Designing a minibinder for (S)-2-haloacid dehalogenase

The target is an (S)-2-haloacid dehalogenase from Bacillaceae, possibly a single domain of it.

Target sequence: MDFYGTVVHEEEASLVEICHKIKAKSDTAASALEIGYDWMKEFNQLLSHSHGENFLKQRDLSATSLRNTLTKFKSNANEDELLELMFHHWKSPTIYNDAVEFFEKNNLPIFILSNVDHLDITEAINLLHLKVDGIITSEHVKAYKPHQDMFEYALNQNGFSPEEVLHVGDSLTSDVSGANQVGINSVWLNRSNKPLSGDSKPDYIINNLNELLDLPVLVKI

Its site includes a largely hydrophobic helical face (Leu15, Val16, Cys19, Leu33, Gly36, Tyr37, Met40), an acidic stretch (Glu10 to Glu12) and a loop from Lys194 to Asp199. The binder is a helical protein of 67 residues.

Starting sequence: MFLYKFFKKLLLEQLGDDDNEEEFDEYFFEKYPRKSKKHKLNEDDDLDIMMDIILEFKEKYKDNLKR

All structures and binding effects described here are computed, and none has been measured. Each candidate is compared with the working design, the best so far. Residues belong to the binder unless marked as the target's.

1. Problem: What happens when Glu43 changes to Met and Asp48 to His, both in helix 3? Solution: The predicted effect is neutral, so the starting design stays. Glu43 only grazes the target, whereas Met packs against target Asn44 and Leu47. His48 keeps the hydrogen bond to target Tyr37 but loses the salt bridge to target Lys41. Gain and loss may cancel, or both may matter little.

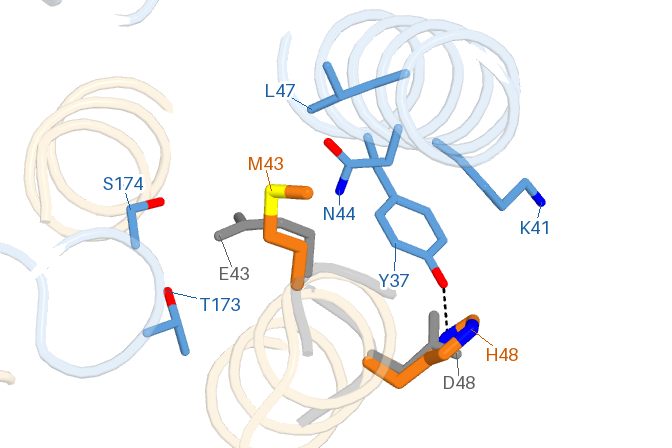
Glu43 to Met and Asp48 to His near target Tyr37, Lys41, Asn44 and Leu47, with old side chains gray, new ones orange and target residues blue. In every panel, a dashed line is a polar contact in that particular model; the description keeps to bonds found in a majority of the models.

2. Problem: How does helix 1 respond to changing Lys5 to Glu and Leu10 to Phe? Solution: The pair is predicted to diminish binding and is dropped. Glu5 puts a negative charge beside target Glu12. Phe10 keeps leucine's contacts and adds target His20, but Phe7 loses target Gly36 and Met40, and Ser36 loses its hydrogen bond to target Gly198. Repulsion, crowding or both could be responsible.

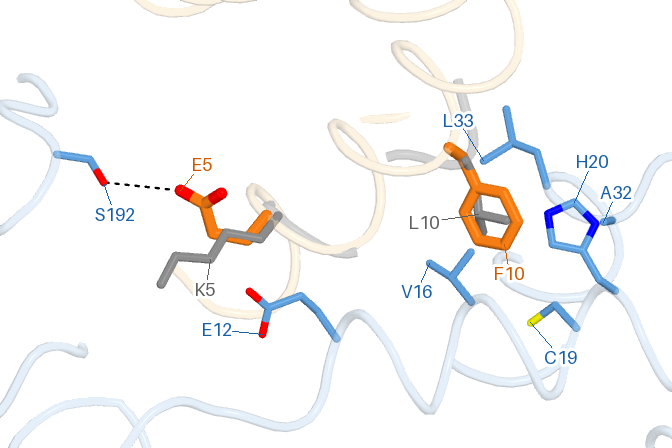
Leu10 to Phe and Lys5 to Glu near target Glu12, Val16, Cys19, His20 and Leu33.

3. Problem: What follows from Phe2 to Lys in helix 1, with Asp25 to Glu in helix 2? Solution: The predicted effect is positive, and this becomes the working design. Phe2 packs against target Glu10 and Leu15, while Lys only brushes target Glu10. Neither residue at 25 makes steady contact. Elsewhere, Met1 reaches target Lys194 and Asp44 forms a salt bridge with target Lys41. Lysine plausibly suits its acidic surroundings, though its share is not isolated.

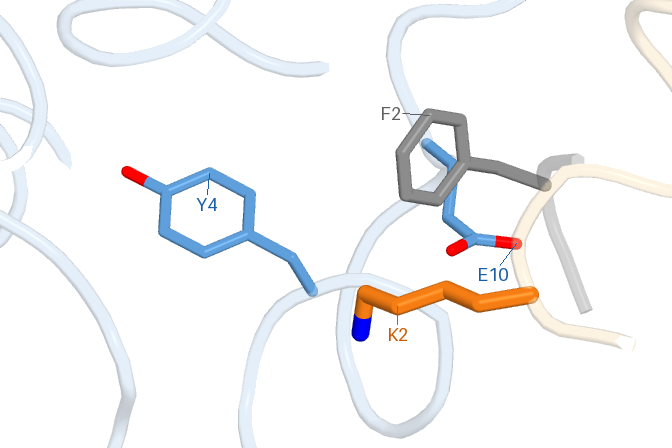
Phe2 to Lys near target Tyr4 and Glu10, with the old binder laid onto the new pose.

4. Problem: What is the effect of Phe7 to Val in helix 1 and Pro33 to Gly in helix 2? Solution: It is predicted to be strongly negative, and neither substitution is kept. Phe7 spans target Leu33, Gly36, Tyr37 and Met40; the shorter valine reaches only target Leu33. Gly33 gives up proline's packing against target Pro195. Both remove nonpolar contact, and both residues can destabilize helices, so either may contribute.

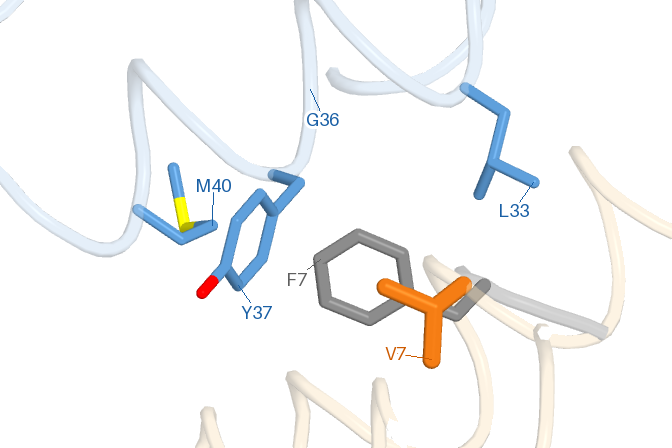
Phe7 to Val beside target Leu33, Gly36, Tyr37 and Met40.

5. Problem: How does a candidate fare with Phe6 to Met in helix 1 and Asp46 to Gln in helix 3? Solution: It is predicted to boost binding, and both substitutions carry forward. Met6 retains target Leu15, Gly36 and Met40 but sheds the ring's contacts with target Glu12, Val16 and Cys19. Gln46 grazes target Thr173, where Asp has no steady contact. Lys2 now forms a salt bridge with target Glu11. Flexible methionine may let the helix settle more comfortably.

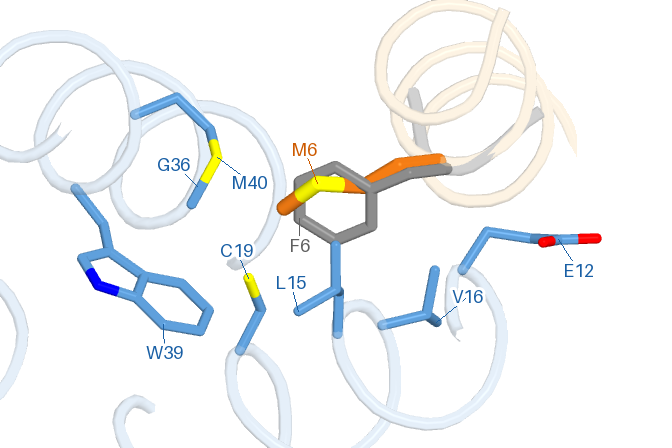
Phe6 to Met among target Leu15, Val16, Cys19, Gly36 and Met40.

6. Problem: What comes of Tyr32 to Thr and Ser36 to Asn in helix 2, plus Glu43 to His? Solution: Predicted binding diminishes, leaving the working design unchanged. Thr32 loses tyrosine's packing on target Ser197. Asn36 hydrogen-bonds to that serine instead of the target Gly198 backbone. His43 packs against target Asn44 and Leu47, while Asp44 loses its salt bridge. A looser hold on the target loop is one possible cause.

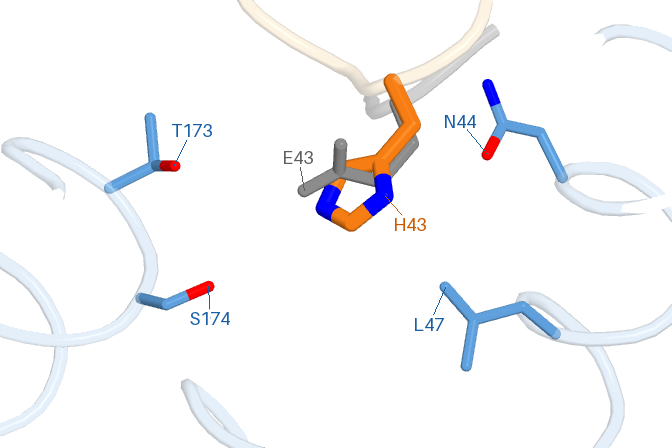
Glu43 to His near target Asn44, Leu47, Thr173 and Ser174.

7. Problem: What happens with Leu3 to Gln and Phe7 to Tyr in helix 1, plus Glu43 to Asp? Solution: The predicted effect is sharply negative, and the candidate is discarded. Gln3 still touches target Met40 and adds a hydrogen bond to target Asn44, against which Asp43 packs. Tyr7 loses target Gly36, and Asp44's salt bridge disappears. Placing polar groups on the hydrophobic face may cost more than new hydrogen bonds return.

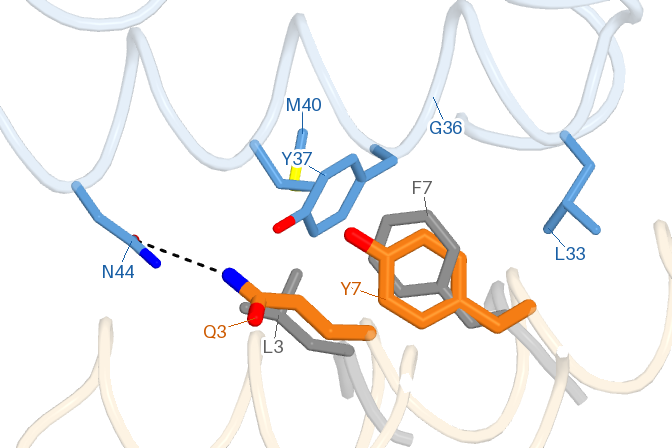
Phe7 to Tyr and Leu3 to Gln near target Leu33, Gly36, Tyr37, Met40 and Asn44.

8. Problem: What do Glu43 to Asp and Asp48 to Glu do together? Solution: Predicted binding holds level, and neither is adopted. Asp43 makes a backbone hydrogen bond to target Asn44. Glu48 loses the bond to target Tyr37, and the salt bridges from positions 44 and 48 to target Lys41 vanish. These interactions appear dispensable, and Asp43 seems an unlikely cause of candidate 7's decline.

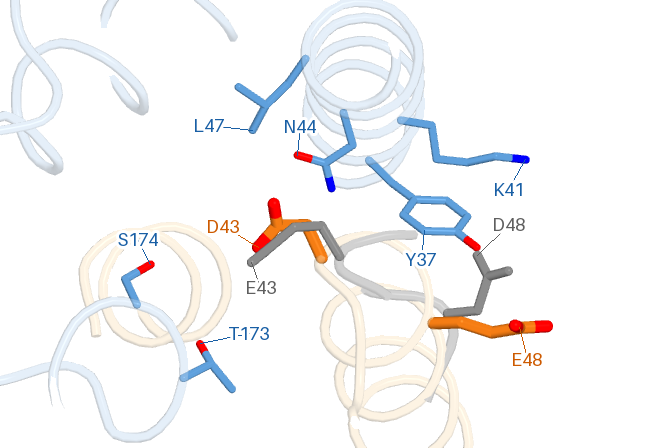
Glu43 to Asp and Asp48 to Glu near target Tyr37, Lys41 and Asn44.

9. Problem: What results from Pro33 to Ala and Ser36 to Thr in helix 2, with Asp44 to Gln in helix 3? Solution: The combination is predicted to boost binding and becomes the working design. Ala33 packs on target Pro195, whereas proline in the preceding working design touches target Ser197. Thr36 preserves the bond to target Gly198. Gln44 still packs on target Lys41, although the salt bridges there are lost. Lys38 and His39 gain backbone-to-backbone hydrogen bonds with target Gly198 and Asp199, respectively. This closer pairing may explain the gain, but no single substitution can be credited.

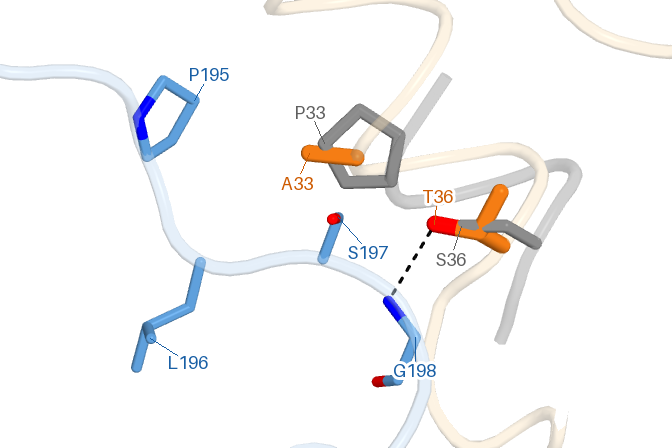
Pro33 to Ala and Ser36 to Thr along target Pro195, Leu196, Ser197 and Gly198.

10. Problem: How do Lys5 to Asn and Glu13 to Asp in helix 1 fare alongside His39 to Lys in a loop? Solution: The predicted effect is negligible, so the working design stands. Asn5 still packs on target Glu12, and Asp13 keeps the hydrogen bond to target His20. Lys39 preserves the bond to target Asp199, as expected for a backbone interaction.

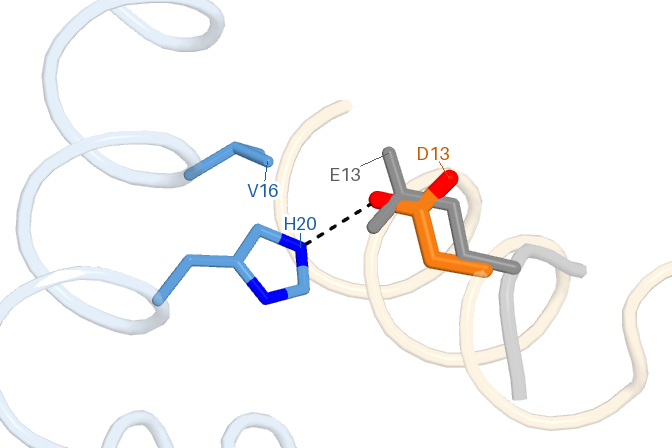
Glu13 to Asp near target Val16 and His20.

11. Problem: What is the result of Phe7 to Leu and Gln14 to Glu in helix 1? Solution: Predicted binding barely moves, and the pair is not kept. Leu7 holds target Leu33 and Tyr37 but loses target Gly36 and Met40, while Leu11 gains packing on target Leu33. Position 14 remains marginal. Leucine, longer than valine and lacking tyrosine's hydroxyl, may supply enough nonpolar surface.

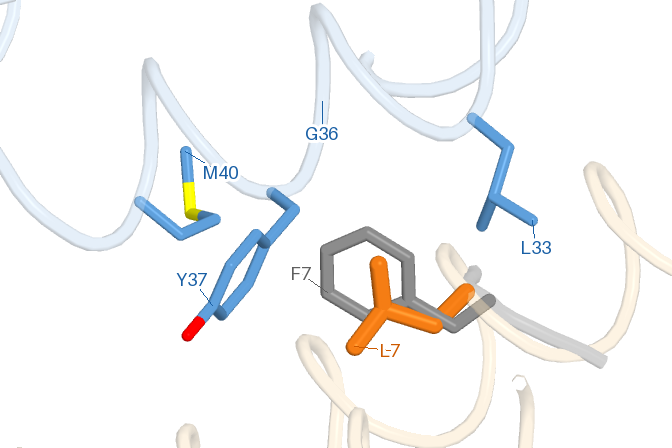
Phe7 to Leu beside target Leu33, Gly36, Tyr37 and Met40.

12. Problem: What about Leu11 to Ala in helix 1, with Gln14 to Glu and Asp48 to Thr? Solution: The prediction is again neutral, and nothing carries forward. Position 11 only skims target Leu33 with either side chain. Glu14 gains a hydrogen bond to target Ser31 and packs on target Leu33, while Thr48 loses the bond to target Tyr37. These positions seem tolerant.

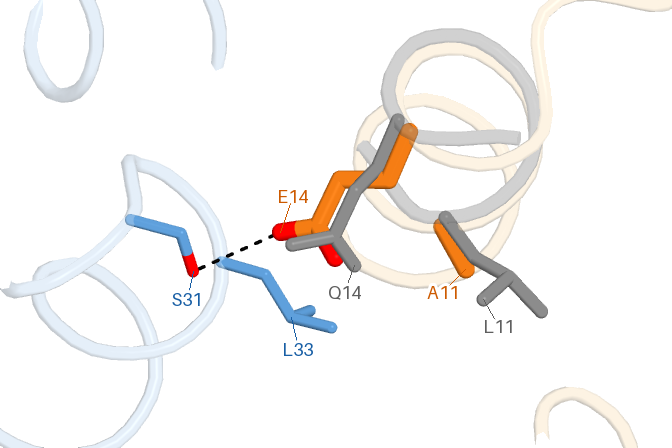
Gln14 to Glu and Leu11 to Ala near target Ser31 and Leu33.

13. Problem: What follows from Lys9 to Asn in helix 1 and Glu43 to Lys? Solution: No clear change in binding is predicted, so the working design remains. Asn9 loosens lysine's packing on target Val16. Lys43 keeps the backbone bond to target Asn44 and trades packing on target Leu47 for a hydrogen bond to target Ser174. Charge at 43 apparently matters little.

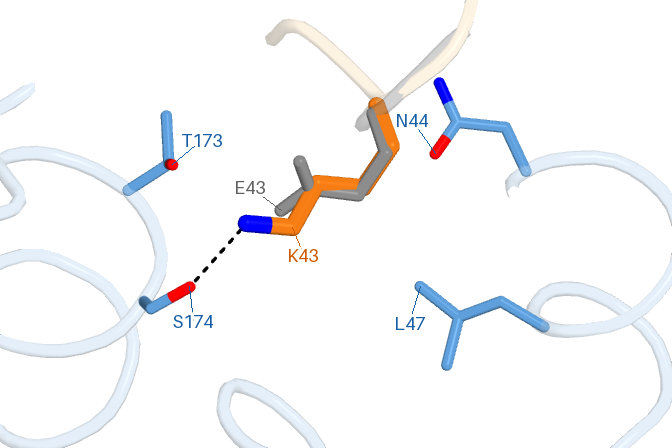
Glu43 to Lys near target Asn44, Leu47, Thr173 and Ser174.

14. Problem: What do Met1 to Arg, at the N-terminus, and Asp48 to Trp bring? Solution: They are predicted to diminish binding greatly and are dropped. Arg1 only brushes target Lys194, where methionine packs. Trp48 loses the bond to target Tyr37, and Gln46 loses its hydrogen bond and packing with target Thr173. Glu48 and Thr48 forfeit the Tyr37 bond without evident harm, so tryptophan's bulk or arginine's charge near the target lysine is a likelier cause.

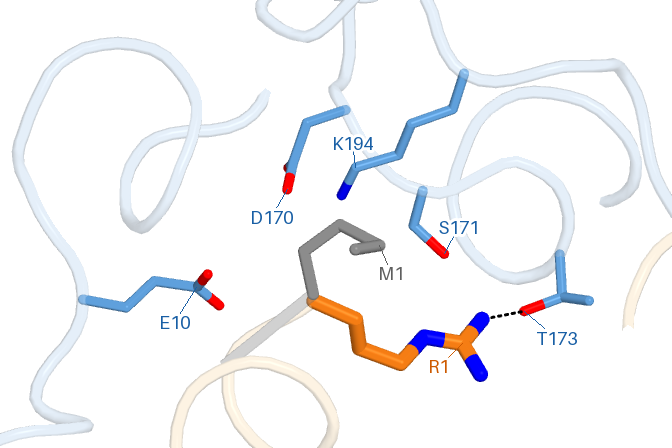
Met1 to Arg near target Glu10, Asp170, Thr173 and Lys194.

15. Problem: How does Lys9 to Gln perform with Glu43 to Asp? Solution: The predicted effect is about nil, and neither is retained. Gln9 maintains packing on target Val16. Asp43 keeps the backbone bond to target Asn44 but loses target Leu47. Met1's contact with target Lys194 and Lys2's salt bridge also lapse, suggesting neither is essential.

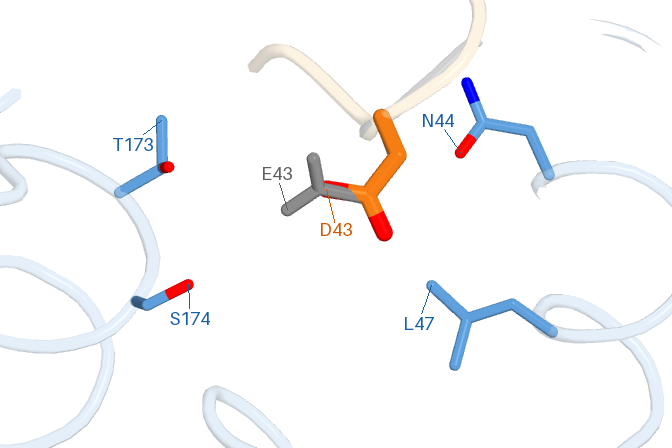
Glu43 to Asp near target Asn44, Leu47, Thr173 and Ser174.

Candidate 9 is the overall best, predicted to bind far better than the start, with a confidently modelled interface. It carries Phe2 to Lys, Phe6 to Met, Asp25 to Glu, Pro33 to Ala, Ser36 to Thr, Asp44 to Gln and Asp46 to Gln.

Final sequence: MKLYKMFKKLLLEQLGDDDNEEEFEEYFFEKYARKTKKHKLNEQDQLDIMMDIILEFKEKYKDNLKR

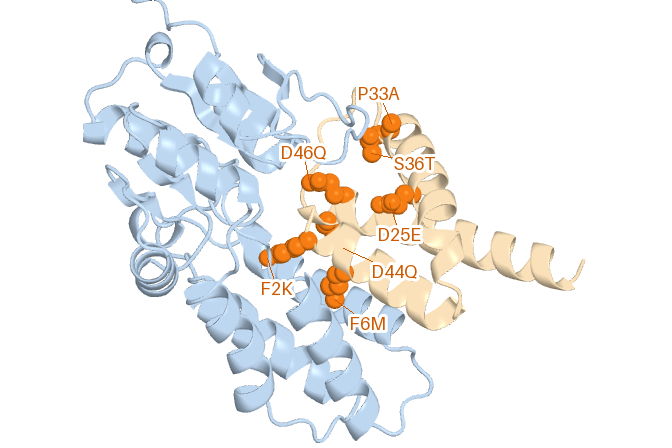
The final complex, with the target pale blue, the binder pale orange and side chains that differ from the start as orange spheres.

The predictions favor covering the target's hydrophobic face with nonpolar side chains: Leu3, Met6, Phe or Leu at 7, Leu10, Leu47 and Met51. They favor Lys2 beside the acidic stretch and an acid at 13 facing target His20. Along the target loop, the preferred arrangement has aromatic Phe29 and Tyr32, small Ala33, a hydroxyl at 36 and backbone pairing through 38 and 39. Neutral, polar Gln44 and Gln46 meet target Lys41 and Thr173. Positions 9, 11, 14 and 43 appear permissive, and 48 accepts several polar residues.

The predictions argue against Val or Tyr at 7, Gln3, Glu5, Phe10, Thr32, Gly33, Asn36, Arg1 and Trp48, though each appears only in combination and so remains a suspect rather than an established cause.